Side-chain substitutions in a minibinder for FliS

The target was the flagellar secretion chaperone FliS from Gammaproteobacteria.

Target sequence: MAVAPTNAALVMEENVNELTAHQVISLLLNGALERVSQAKACIRDGNEQDKVLLVQKILGIINGLRESLNMEAGGEIAVNLDSLYSYMTERLQTCQEKEEMLALTEVGKLIENVRQGWDGISVANAE

Starting binder sequence: LEWLKEIKKSPDKKNQARAAMGLGAAGDSSEEAAEQARRTLRRARKTAREFLGLSDEELDRMV

Here is the predicted structure of the unmutated complex.
Amino acid sequence: MAVAPTNAALVMEENVNELTAHQVISLLLNGALERVSQAKACIRDGNEQDKVLLVQKILGIINGLRESLNMEAGGEIAVNLDSLYSYMTERLQTCQEKEEMLALTEVGKLIENVRQGWDGISVANAE
Amino acid sequence: LEWLKEIKKSPDKKNQARAAMGLGAAGDSSEEAAEQARRTLRRARKTAREFLGLSDEELDRMV
């Protein structure tokens, strides 16, 4: 690594690398997908406390992704992503207990689609 | 879901998708791209700390 200070904030002080930001966003998308899978397992196990916690973490990740959107530079794509994130949030926040498995499955598919598009951008431009 | 279809259509759509997600467009001046990426990285790291449970040190090892 060309720059390796002992403090993470100092590592990012001088220049924030587009590849580094892309990697952390990918971690967020993958982290959300993992938590969807875990929440679904909690529903099957009857572990309501962990399910509630996991859903809250999913919603927090989605909100963070939503706050990172650049509506001015991103044009219609940013608007569509914002609407998609809003839909995911509402789907999870408003579903009844009996619908939680279906809601998590739907949100997971949407997050996977976003992740595939995001990872595809990095691969195409790196070459 | 038109997100993937839009991206595959052209390099301009890929650049717009990068900008939408908070990165500078490919080919921006290095200063503009670095500034946007810095803001996005700061927010993304904060989210990772809060909701993935990752420390700044763990994030440094992963990226």

Every structure here was predicted, and every binding outcome was computed from those models rather than measured.

1. The first design combined K14V and L23F in the binder and ranked about level with the start. In a binder loop, L23 had rested against the target's E18 and W118, and phenylalanine extended that reach to A21 and I25. On binder helix 2, valine gave up the lysine's faint contact with target I121. The extra packing brought no net predicted benefit in this pairing, so the starting sequence remained the best design so far.

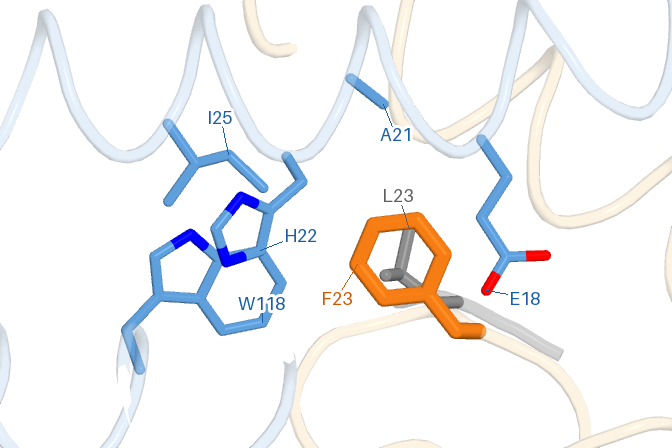
Binder substitution L23F, with the old side chain in gray, the new one in orange, and target residues E18, A21, H22, I25 and W118 in blue. Here and below, any dashes link polar atoms that lie close in one sampled model; the discussion ignores those that don't recur across predictions.

2. With K14R and F51Q, computed binding went up. Where lysine had only grazed target I121, the arginine formed a salt bridge with target E127. On binder helix 3, glutamine lay against the target's K57, G60 and I61 as phenylalanine had, although the backbone hydrogen bonds from binder positions 51 and 52 to target R35 disappeared. The new charge pair may have helped, but this comparison alone could not divide the credit. Both substitutions were carried forward.

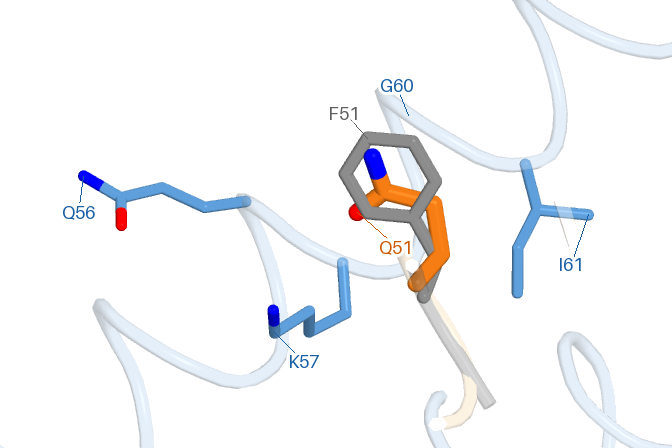
Binder substitution F51Q beside target residues Q56, K57, G60 and I61.

3. Adding G24P and T47L increased predicted affinity. On binder helix 3, T47 had touched the target's L28 and G64, and leucine reached I61 and L65 as well, a plausible advantage for a nonpolar side chain on such a hydrophobic patch. In the binder loop, proline settled against target E18, which glycine had only brushed, and may also have stiffened the backbone. Either substitution could have driven the gain, and both joined the best design so far.

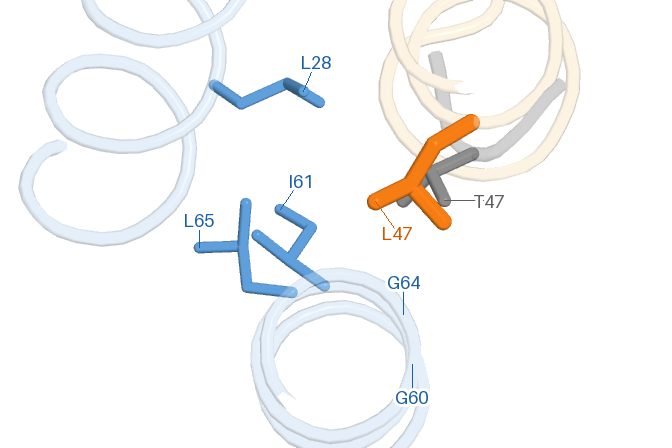
Binder substitution T47L among target residues L28, G60, I61, G64 and L65.

4. The design carrying L23S and A48Y ranked far lower. Beforehand, binder L23 had leaned on the target's H22 and W118, while A48 on helix 3 sat just within reach of target V24 and L28. The altered binder could not be placed reliably on FliS, leaving no new contacts to interpret. Serine may have removed useful hydrophobic packing, or tyrosine may have been too bulky for the alanine's space. Neither was kept.

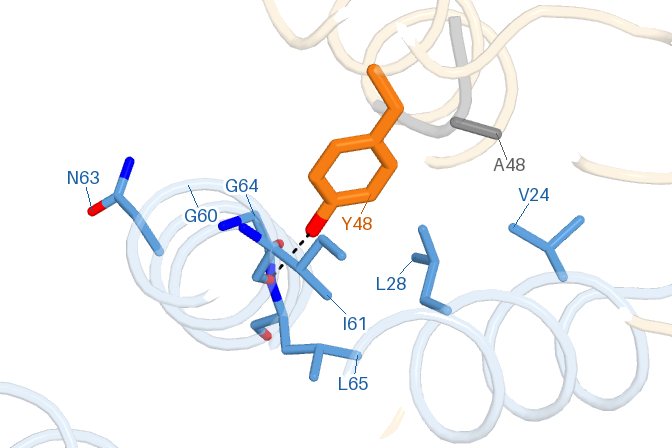
Binder substitution A48Y near target residues V24, L28, I61, G64 and L65.

5. On its own, Q51F left computed binding essentially unchanged. Glutamine had been touching target G60 and I61, and the returning phenylalanine added contact with K57 and a backbone hydrogen bond to R35. Elsewhere, binder R18 lost a hydrogen bond to the backbone of target S122. Position 51 seemed to accept either neutral side chain, which suggested that K14R had mattered more in design 2. The binder retained Q51.

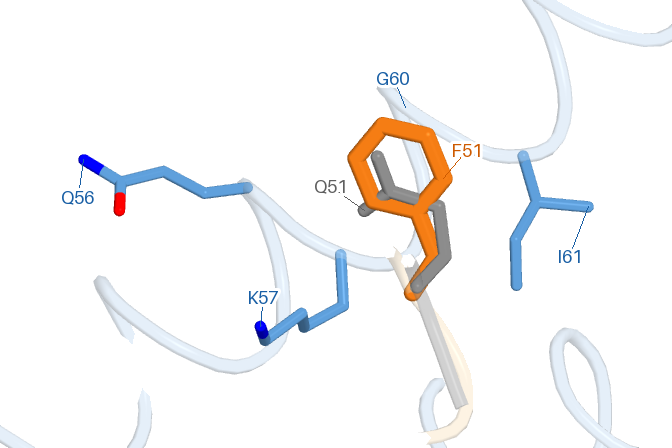
Binder substitution Q51F with target residues Q56, K57, G60 and I61.

6. Predicted affinity decreased sharply when R14V was paired with L52F. Binder R14 had been resting on target I121, which the shorter valine hardly reached. On helix 3, phenylalanine preserved the leucine's contacts with target L27, L28 and G31 and added R35 and I61. However, hydrogen bonds from binder R18 to target I121 and from binder E50 to target K57 were lost. Removing the arginine, crowding position 52 or both could have been responsible, and the pair was dropped.

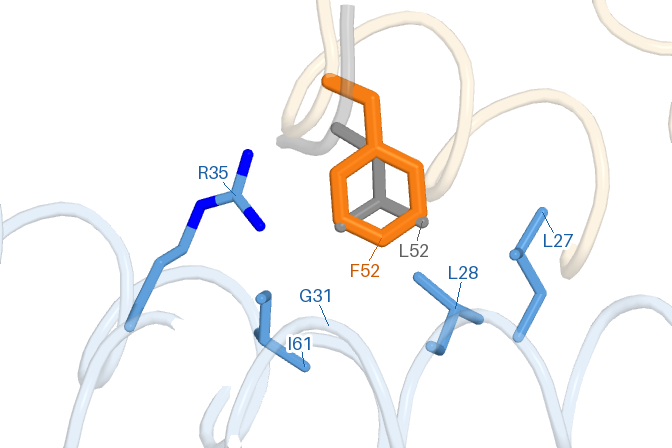
Binder substitution L52F beside target residues L27, L28, G31, R35 and I61.

7. Together, Q16E and Q51F performed on a par with the best design so far in silico. On binder helix 2, Q16 had contacted target G74 and I77. Glutamate also touched G75 and hydrogen-bonded to the backbone of E76 and I77, at the start of a target helix, where exposed amide groups tend to welcome an acceptor. Binder F51 again picked up target K57 and R35. Since Q51F alone had been neutral, glutamate appeared to be tolerated, but neither substitution was retained.

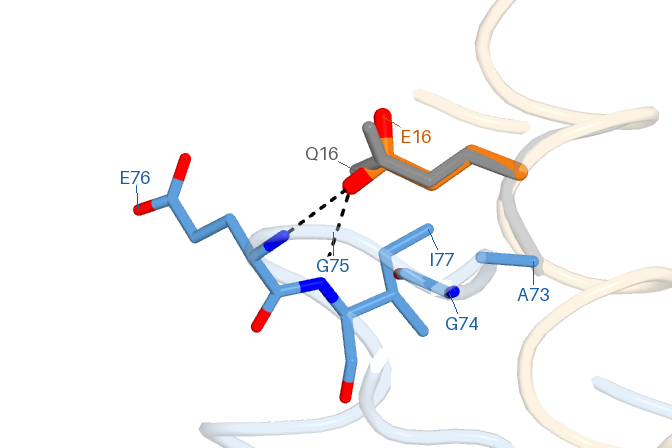
Binder substitution Q16E next to target residues A73, G74, G75, E76 and I77.

8. The single substitution A34K outperformed the best design so far in silico. This position on binder helix 3 touched target E14 both before and after, so the contacts alone did not explain the gain. A reasonable inference is that the long, positively charged lysine complemented the acidic glutamate in a way alanine could not. K34 was carried forward.

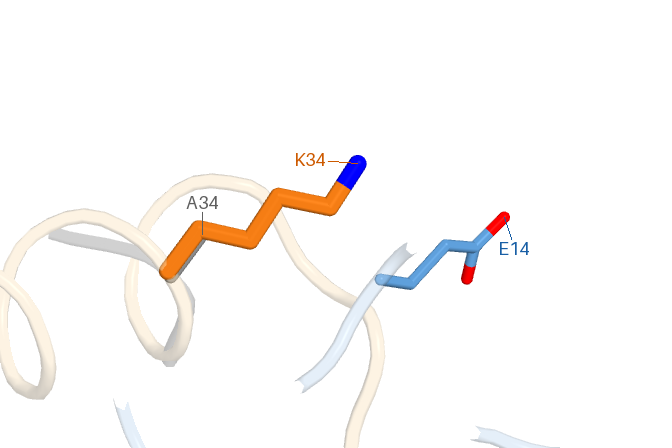
Binder substitution A34K alongside target residue E14.

9. Computed binding went down steeply with L23A and D28P, both in the binder loop. Leucine had nestled against the target's E18, H22 and W118, whereas alanine only skimmed E18. Proline lost the aspartate's marginal contact with target N15, and binder A37 and L41 no longer met target N17. As in design 4, a smaller residue at position 23 accompanied a large drop, suggesting that hydrophobic bulk mattered there, though neither design isolated it. Both substitutions were discarded.

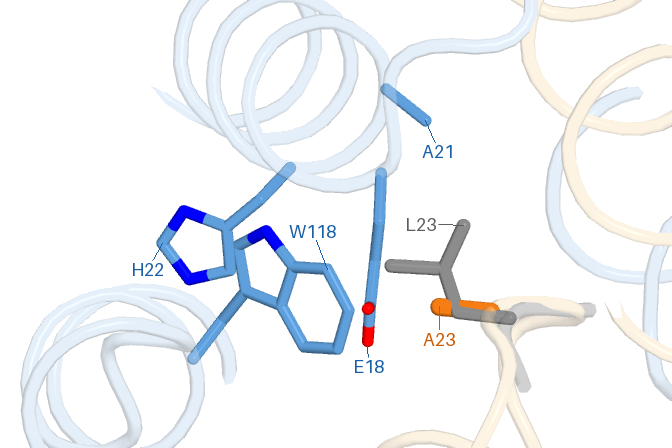
Binder substitution L23A with target residues E18, A21, H22 and W118.

10. A design with W3F and Q51F underperformed in silico. On binder helix 1, tryptophan had spanned the target's I77, L81, V114, G117 and W118 and hydrogen-bonded to the backbone of N113. Phenylalanine, smaller and lacking the ring NH, touched only target N80 and L81. Binder F51 made the same contacts as in designs 5 and 7, where the ranking had held steady, so losing the tryptophan was the likelier cause. The best design so far stayed as it was.

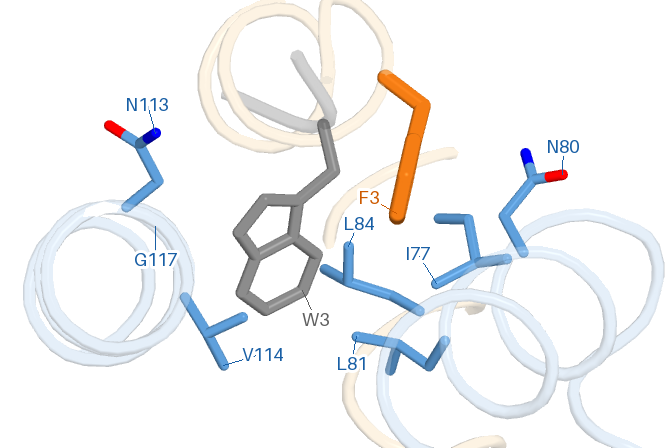
Binder substitution W3F among target residues I77, N80, L81, N113, V114 and G117.

11. Next came K8P, which ranked higher. The lysine on binder helix 1 had made no consistent contact with FliS, while proline sat against target G120. Glycine's lack of a side chain lets a compact ring approach closely, and proline may also have reshaped this end of the helix. Nearby contacts shifted too: binder W3 gained target N80 but lost I77, V114 and its hydrogen bond to N113, while binder L1 and L4 picked up target L110 and V114, respectively. P8 was kept.

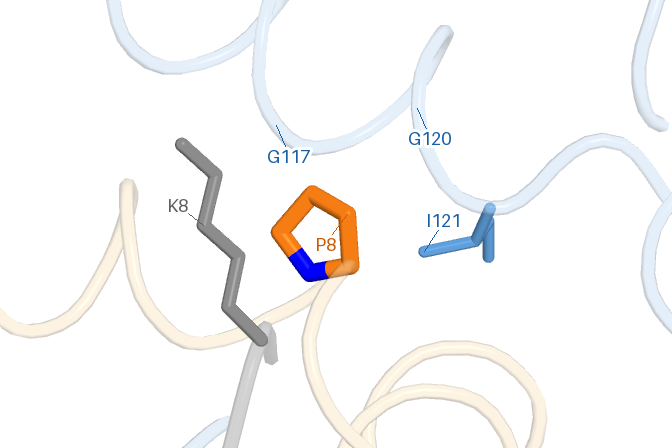
Binder substitution K8P near target residues G117, G120 and I121.

12. Q16I produced a large decrease in predicted affinity. Isoleucine still touched target G74 and I77, but its hydrocarbon side chain could not make the glutamine's hydrogen bond to the I77 backbone. Binder A20 also lost contact with target I77, and binder M21 with target I25. Given that glutamate had been tolerated in design 7, the position appeared to need a hydrogen-bond acceptor. Q16 stayed.

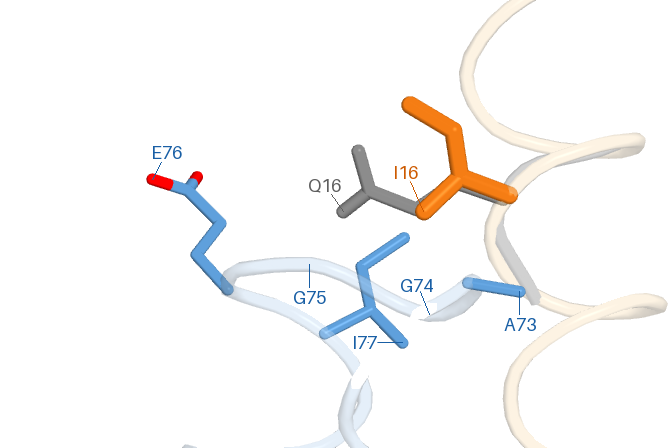
Binder substitution Q16I beside target residues A73, G74, G75, E76 and I77.

13. With P8T, the design ranked lower. Threonine touched target G120 just as proline had, so that contact could not account for the difference. Farther away, binder Q16 lost its hydrogen bond to target I77, although binder R18 gained a salt bridge with target E18. Proline had now outranked both lysine and threonine, perhaps because of the way it constrained the backbone, and it remained in place.

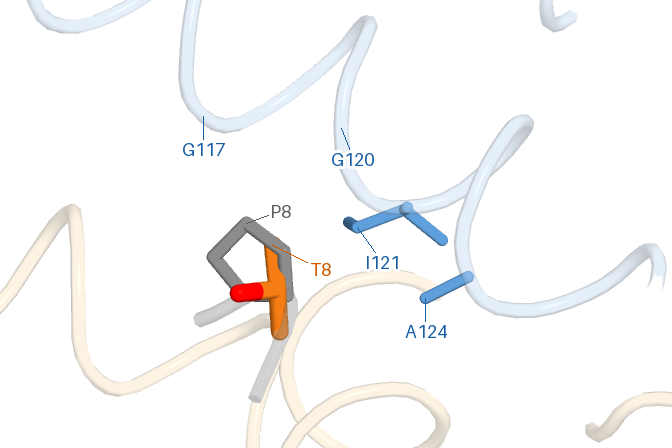
Binder substitution P8T with target residues G117, G120, I121 and A124.

14. The L47W design underperformed by a wide margin in silico. Leucine had fitted against the target's L28, G64 and L65. Despite its size, tryptophan held only L28 and G64, and binder A20 lost contact with target I77. The broad, rigid ring probably could not settle as closely against this helical surface as a medium-sized aliphatic side chain. L47 was retained.

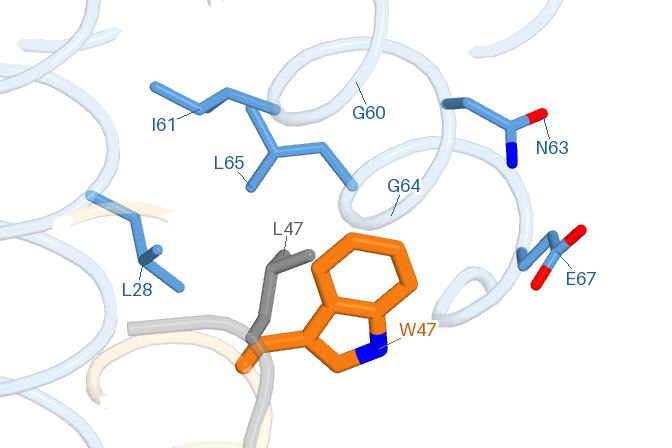
Binder substitution L47W among target residues L28, I61, G64 and L65.

15. After Q51E, computed binding went down. Glutamate kept the glutamine's contacts with target G60 and I61 and added a salt bridge with K57 and a backbone hydrogen bond to R35, so the contacts did not explain the decline. Because neutral glutamine and phenylalanine had ranked alike, one possibility is that partly shielding a charge from water cost more than the salt bridge returned. The substitution was not kept.

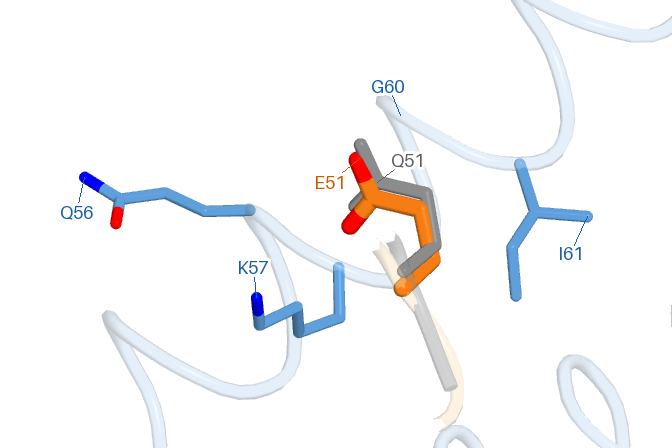
Binder substitution Q51E next to target residues Q56, K57, G60 and I61.

16. The substitution R14K ranked far below the best design so far. Both side chains lay against target I121, and the only contact lost was between binder M21 and target I25, which offered little explanation for so large a drop. Positive charge alone was apparently not enough, and arginine's longer reach and flat guanidinium group may have suited this site better. That reading agreed with designs 2 and 6, and R14 stayed.

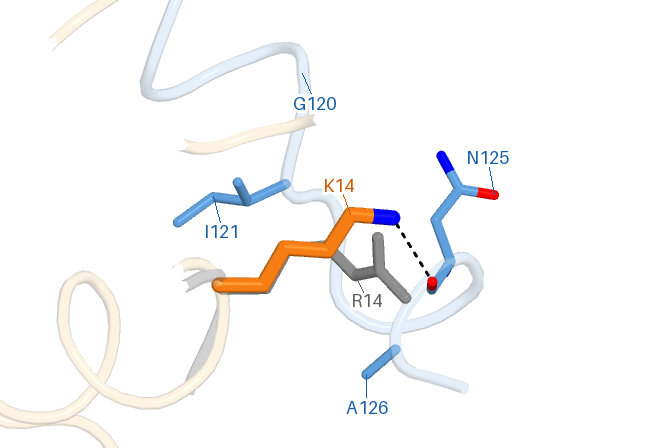
Binder substitution R14K near target residues G120, I121, N125 and A126.

The best design overall was design 11, which carried K8P, K14R, G24P, A34K, T47L and F51Q. It ranked far higher than the start, and its interface was predicted with confidence.

Final binder sequence: LEWLKEIPKSPDKRNQARAAMGLPAAGDSSEEAKEQARRTLRRARKLAREQLGLSDEELDRMV

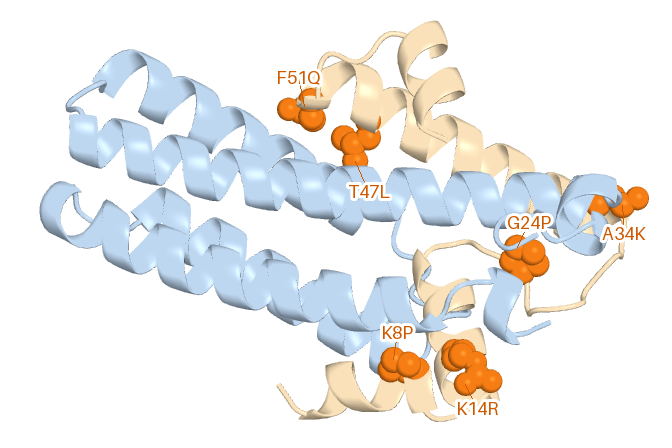
The whole final complex, with FliS in pale blue, the binder in pale orange, and the side chains that differ from the start as orange spheres.

Overall, the predictions favored a binder that met the FliS helices with hydrophobic side chains of the right size. That meant leucine at binder position 47 against target L28, G64 and L65, and, on the evidence of paired substitutions, tryptophan at position 3 near target L81 and leucine or phenylalanine at position 23 against target W118. Binder M21, L41 and L52 supplied further packing in the model, though none was varied alone.

Around those contacts, the predictions preferred a hydrogen-bond acceptor at binder position 16 for the backbone of target I77, arginine at 14 beside target I121, and proline at 8 against target G120. They also favored lysine at 34, which formed a salt bridge with target E14 in the final model, and a neutral residue at 51. They argued against isoleucine at 16, tryptophan at 47, lysine at 14, glutamate at 51, threonine at 8 and, less certainly, small residues at 23 or added bulk at 48 and 52.